The target is a DUF6932 family protein from Dolichospermum circinale: MIFTFNQNGNLLPGIHLTNWEEIEEYLAYNKRRKNLLSGLKQGCEILKQCGCHRIYIGGSFVTTKRLPNDFDVCWEDDEVDFKLLKELDPVLHPSSRRSAQKNKYGWEFSIANNTFEDPFTTCLEFFQQDRNGNIKGIVVVDL

The starting minibinder is: SALEELEEQMGSKEAAEAFLQEFLGALAYAENKDPNATPASLNLTLEEIESEVRHFLIVLKQQGIDIKDPNVLKKYVEYTQ

Folding the sequences together gives this model.
Amino acid sequence: MIFTFNQNGNLLPGIHLTNWEEIEEYLAYNKRRKNLLSGLKQGCEILKQCGCHRIYIGGSFVTTKRLPNDFDVCWEDDEVDFKLLKELDPVLHPSSRRSAQKNKYGWEFSIANNTFEDPFTTCLEFFQQDRNGNIKGIVVVDL
Amino acid sequence: SALEELEEQMGSKEAAEAFLQEFLGALAYAENKDPNATPASLNLTLEEIESEVRHFLIVLKQQGIDIKDPNVLKKYVEYTQ
């Protein structure tokens, strides 16, 4: 895909299918972004080993911001072996704090269909909104 | 390469090198919010410089911005803040 950003620097609304090669070529164009991508790929590799098939990437990494600050990923848990996940990396297990995830990987990892901030909004839905509640785009990667 | 494309667009190696220094200066200012920041403060390898220039050229093409626009670097910095 070609990443298309609006005047506010957000992806156009929707969940845009991409892959690691496109992300690396078009989004990881500087040292800050390459470091973020490295942390993301490390966390995603562990999730994949545990049965995760799909992740969604939001936050300032998937915007026009040259030096991103907020880094959110959520993942589909329906085929994940949580016992194995806790064994391989308890930081990625849902019982851990997202601040620990950010410290280790540079990213906050959440379960896509879990509620976020309120009982009516999933993490996946929340990542598709900006601070003002306006709709923005995110990307999805099959693992 | 992105630096070769910059040289073609600027019309000479000297013009491309001068523009590159202005470009890196603009990035250094944006990162440090310091008008005295220099390209050296970025601590970039040649490969990293090429990658930054490549992204800049992609943005210009996608946004329809002329590299000869006297405000091109200001527009790029604002677009990427």

All structures and binding effects described here are computed predictions that only experiments could confirm.

What does E31W, in the binder's second helix, do to the starting design? Predicted affinity is much lower. The glutamate lies against target R66 and L67 and forms a salt bridge with R66. Tryptophan covers the same residues but has no charge, so the lost ion pair is the likely cost. The starting sequence remains the working design.

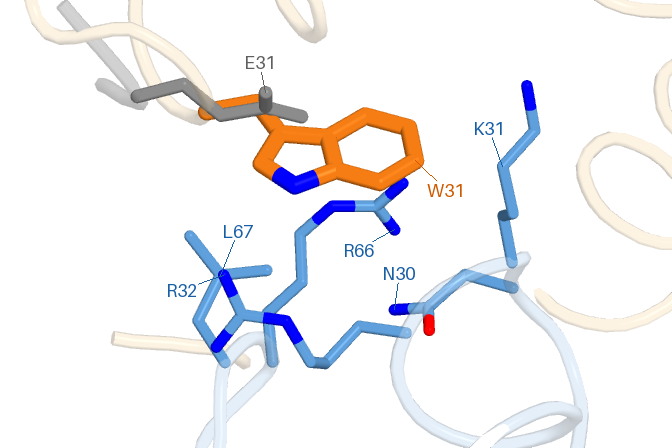
E31W near target R66 and L67, with the old side chain gray, the new one orange and target residues blue. Only one of the repeated predictions is pictured each time, with dashes for its possible hydrogen bonds; the text follows the consensus of the predictions, so the two can differ.

How does Y79F, in the binder's fourth helix, compare? Predicted binding is essentially unchanged. Either ring rests on target T64, and the hydrogen bond to T64 survives because it uses the binder's backbone. Elsewhere, binder N43 loses a backbone hydrogen bond to target K31. The tyrosine hydroxyl appears dispensable here, but with nothing gained, Y79 stays.

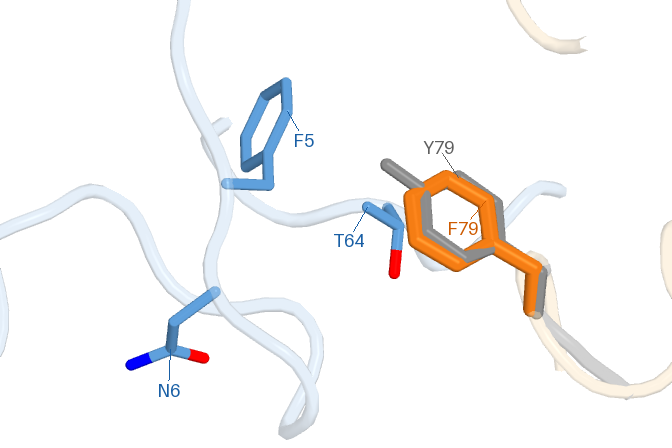
Y79F with target F5, N6 and T64.

What happens with L27D in the second helix and E48D in the third? The pair is expected to hurt. Leucine lies along target R66, whereas aspartate only grazes it, although D48 sits more snugly against target K31 than glutamate did. The binder also repositions: its S51 and E52 gain hydrogen bonds to target K34 and Y29, while E31 loses its salt bridge to R66 and R54 its hydrogen bond to the target E25 backbone. Disruption around R66 may be responsible, but the two substitutions cannot be separated, and neither is kept.

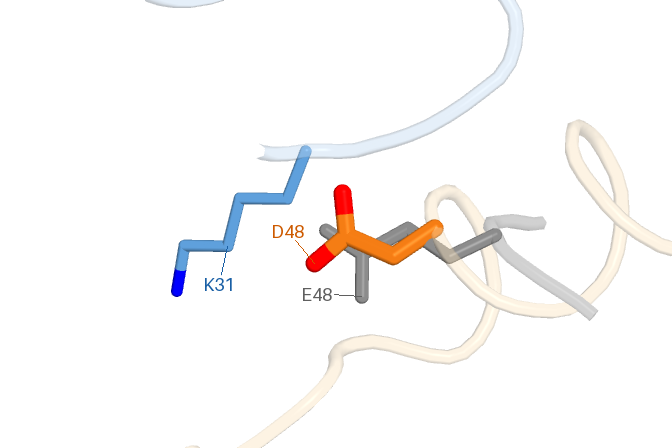
E48D beside target K31.

Suppose the binder takes S51V in its third helix together with Y79N? This variant is predicted to weaken binding greatly, and it has no reliably modelled position on the target. In the working design, S51 hydrogen-bonds to the backbone of target Y29, and Y79 rests on T64. Valine lacks the hydroxyl and asparagine lacks the ring, so either could contribute.

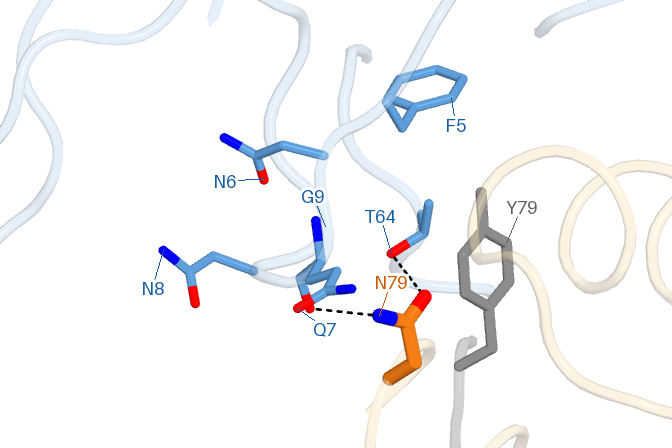
Y79N with target F5, N6, Q7 and T64.

What about E31R with Q62R, farther along the third helix? Predicted affinity falls sharply, and the arrangement of the complex becomes uncertain. Binder Q62 only brushes target I2 and F3, leaving little direct contact to lose. Arginine at position 31, however, replaces the partner of target R66 with a like charge. Repulsion is a plausible explanation, though Q62R may share the blame.

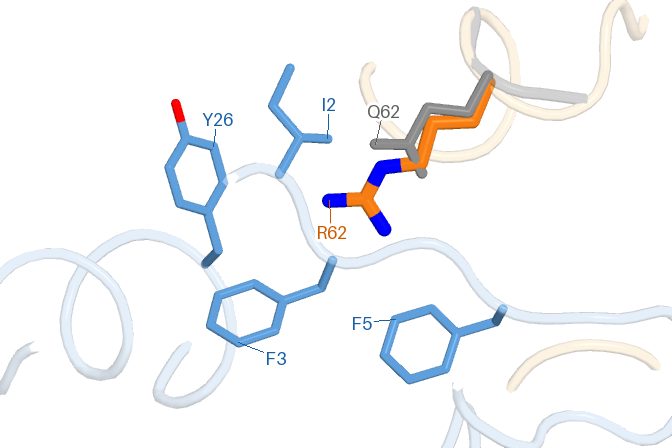
Q62R, overlaid on the earlier design's placement, near target I2, F3, F5 and Y26.

How do E31H and Q62M fare at the same two positions? They are expected to hurt badly. Methionine settles against target I2, but histidine gives up R66 and makes only a glancing contact with L67. As with tryptophan, the missing negative charge at position 31 probably matters, although the methionine's own effect is unknown.

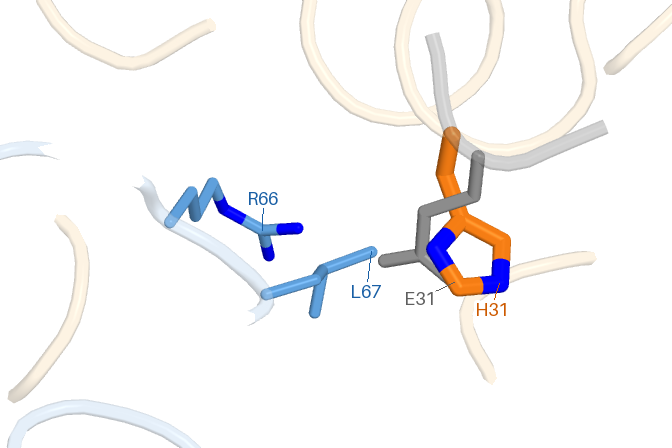
E31H near target R66 and L67.

What follows from E52F in the third helix and T80L in the fourth? Predicted affinity is far lower, with no dependable placement of the binder. Both original residues engage target R66: E52 through a salt bridge, and T80 through close contact and a hydrogen bond between backbones. The variant removes a charge and adds bulk at that site, and this comparison cannot say which matters more.

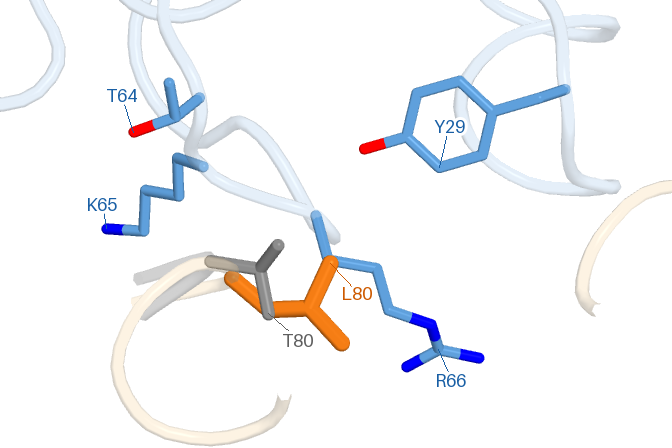
T80L, overlaid on the earlier design's placement, near target Y29, T64, K65 and R66.

What is the effect of H55F, in the third helix? It is predicted to strengthen binding. Histidine contacts target Y29, while phenylalanine reaches F5 and T64 as well. A larger, less polar ring probably suits this partly aromatic patch. Elsewhere, binder S51 comes to rest on Y29 and Q62 gains hydrogen bonds to the backbone of target F3 and F5, although T80 loses its packing against R66. The H55F variant becomes the working design.

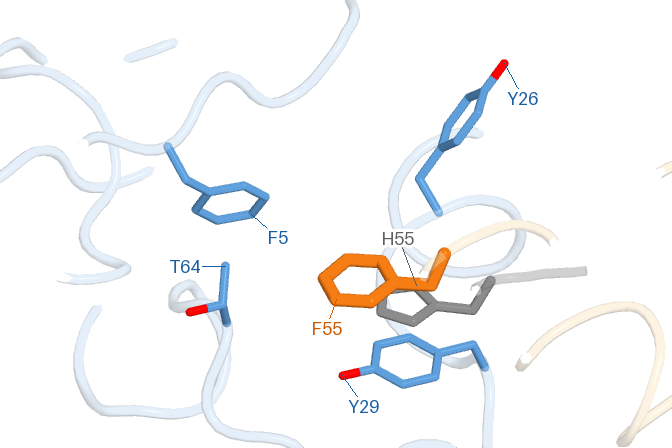
H55F among target F5, Y26, Y29 and T64.

How does the new working design respond to I58K, one helical turn away? Predicted affinity stays about level. Lysine lies against target Y26 as isoleucine does, presumably using the hydrocarbon part of its side chain. Binder F55 loses touch with target F5 at no evident cost. Position 58 seems tolerant, and the substitution is not adopted.

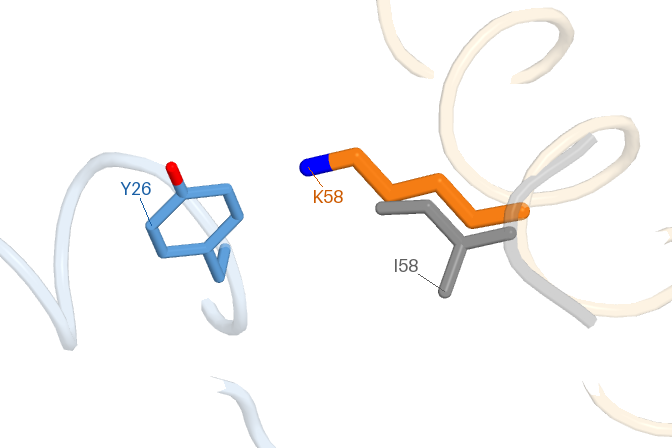
I58K beside target Y26.

What do K33G, in a binder loop, and T80V do together? The pair is expected to make little difference. Neither lysine nor glycine at position 33 has a lasting contact with the target. Valine, much like threonine in shape, preserves the contact with target T64 and the backbone hydrogen bond to R66, and also leans against R66. The threonine hydroxyl therefore seems unnecessary, but the working design stands.

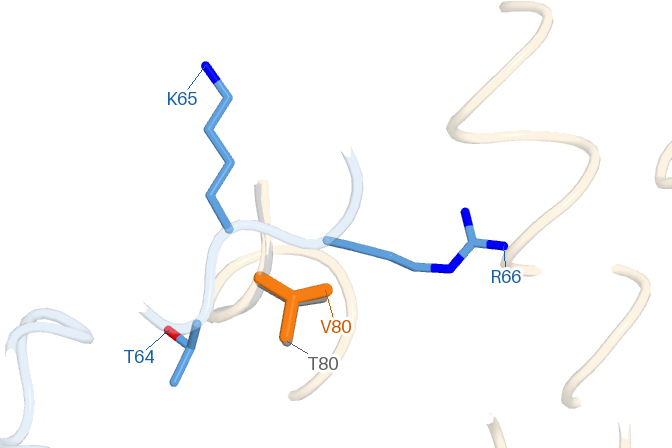
T80V with target T64, K65 and R66.

And if the substitutions are L27F and T80E? A large drop in affinity is predicted. Phenylalanine lies against target R66 just as leucine does. Glutamate at position 80 also touches R66, but forms no salt bridge and loses both the T64 contact and the backbone hydrogen bond. This suggests that a compact side chain fits better there than a long, charged one, though L27F may also contribute.

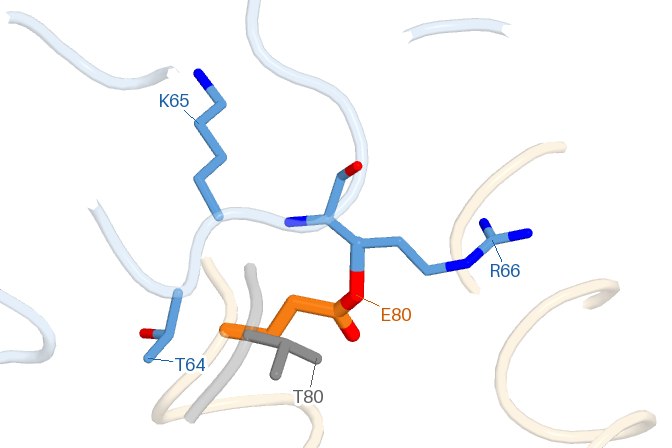
T80E with target T64, K65 and R66.

Where does F55V leave the working design? Its predicted affinity is lower. Valine still touches target Y29 but falls short of F5 and T64, much as histidine did. Being nonpolar is apparently not enough, and the position seems to need the reach of phenylalanine too. F55 stays.

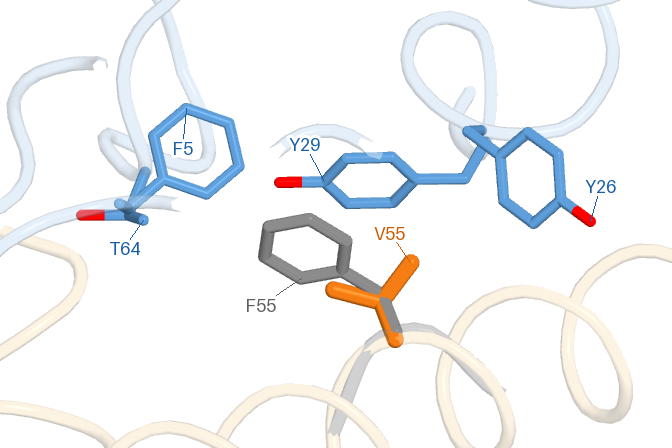
F55V among target F5, Y26, Y29 and T64.

What comes of R54E in the third helix, combined with Q81N at the binder's C-terminus? The pair is predicted to be roughly neutral. Arginine forms a salt bridge with target E25, whereas glutamate makes no persistent contact. Either amide at position 81 merely skims target K65. The contacts do not explain why losing this bridge costs so little, but they caution against valuing all ion pairs equally. Neither substitution is carried forward.

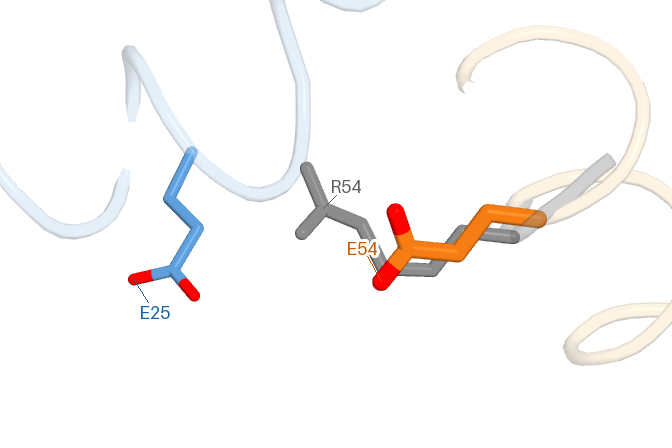
R54E near target E25.

How does E31Q perform alongside N43M, in a binder loop? Together they are predicted to weaken binding. Position 43 has only marginal contact with target K31 before and after. Glutamine retains the contact with target L67, but offers R66 a hydrogen bond in place of a salt bridge. The loss is milder than in the other variants at position 31, consistent with a neutral look-alike partly replacing glutamate, although N43M is not tested separately.

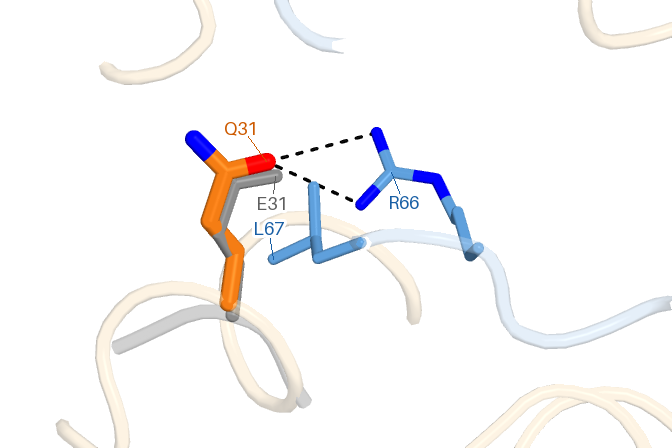
E31Q with target R66 and L67.

What does E52F do by itself? It is expected to hurt severely. The ring keeps glutamate's contact with target Y29 and adds N30, but cannot form the salt bridge to R66. Binder L27 and E31 also lose their hold on R66, and Y79 loses its backbone hydrogen bond to target T64. New hydrogen bonds from binder V77 and T80 to R66, and a contact between E48 and target K34, evidently do not compensate. E52 appears to help organize the whole site, and its loss may well have been enough to account for the earlier result with T80L.

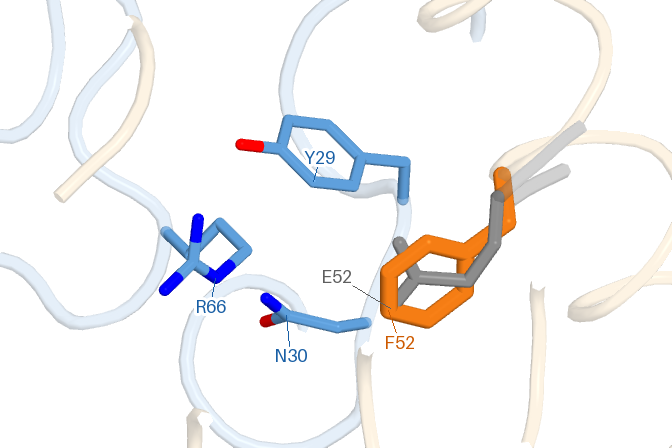
E52F with target Y29, N30 and R66.

What is the result of S51R and I58T, both in the third helix? The combination is expected to help. Arginine maintains serine's contact with target Y29 and extends to hydrogen-bond with the backbone of E24, despite approaching the positively charged K34. Threonine gives up isoleucine's contact with target Y26, while binder E48 gains a salt bridge to target K31. The new polar interactions plausibly outweigh the drawbacks, but neither substitution can be credited alone. Both enter the working design.

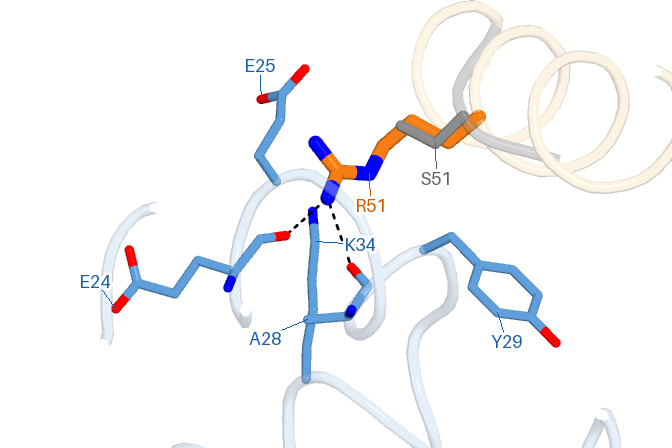
S51R with target E24, E25, A28, Y29 and K34.

What happens on introducing E22K in the second helix? Predicted affinity goes down. Neither side chain makes sustained contact with the target, so the contacts offer no explanation. Reversing the charge might affect the binder's fold or its longer-range attraction to the target's basic residues. E22 is retained.

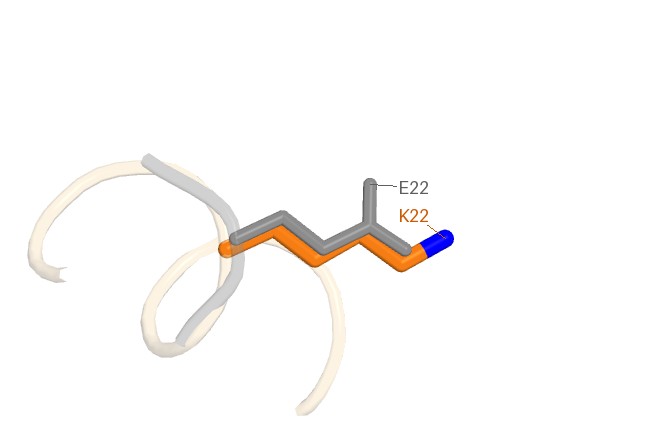
E22K, with no target residue near enough to show.

What does L3I change, in the first helix? Predicted binding hardly moves. Both residues stay clear of the target and are similar in size and hydrophobicity, so the lack of effect is unsurprising. L3 remains.

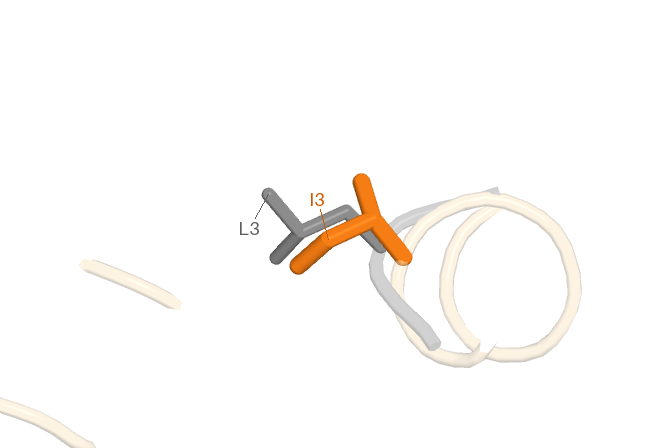
L3I, with no target residue within drawing range.

The best design overall carries H55F, S51R and I58T. Its predicted affinity is much higher than that of the starting design, and its interface is modelled with confidence.

Its sequence is: SALEELEEQMGSKEAAEAFLQEFLGALAYAENKDPNATPASLNLTLEEIEREVRFFLTVLKQQGIDIKDPNVLKKYVEYTQ

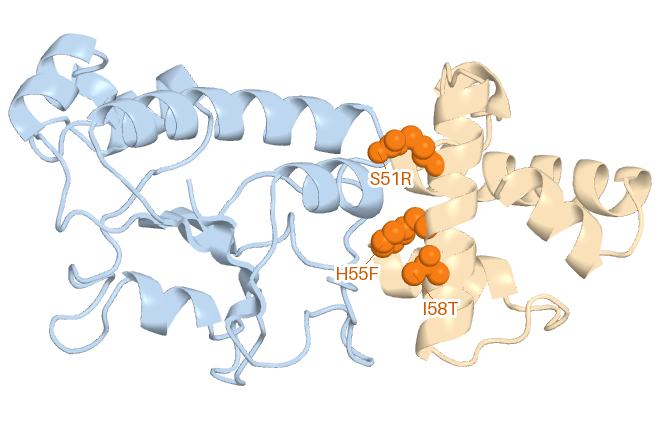
The final complex, with the target pale blue, the binder pale orange and the substituted side chains as orange spheres.

Above all, the predictions favor a binder that surrounds target R66. Glutamates at binder positions 31 and 52 supply the salt bridges, L27 lies alongside, and a compact threonine or valine at position 80 preserves a backbone hydrogen bond. They also favor phenylalanine at position 55, against target F5, Y29 and T64, and an aromatic ring at position 79 against T64.

Around this core, the favored design makes polar contacts: binder R51, introduced with T58, reaches the target E24 backbone, E48 pairs with target K31, and Q62 and Q63 hydrogen-bond to the backbone near the target's N-terminus. Positions 54 and 58 appear more forgiving. The changes to avoid, according to the predictions, are removing either negative charge beside R66, shrinking the side chain at position 55, placing lysine at position 22 and, less certainly, lengthening the side chain at position 80.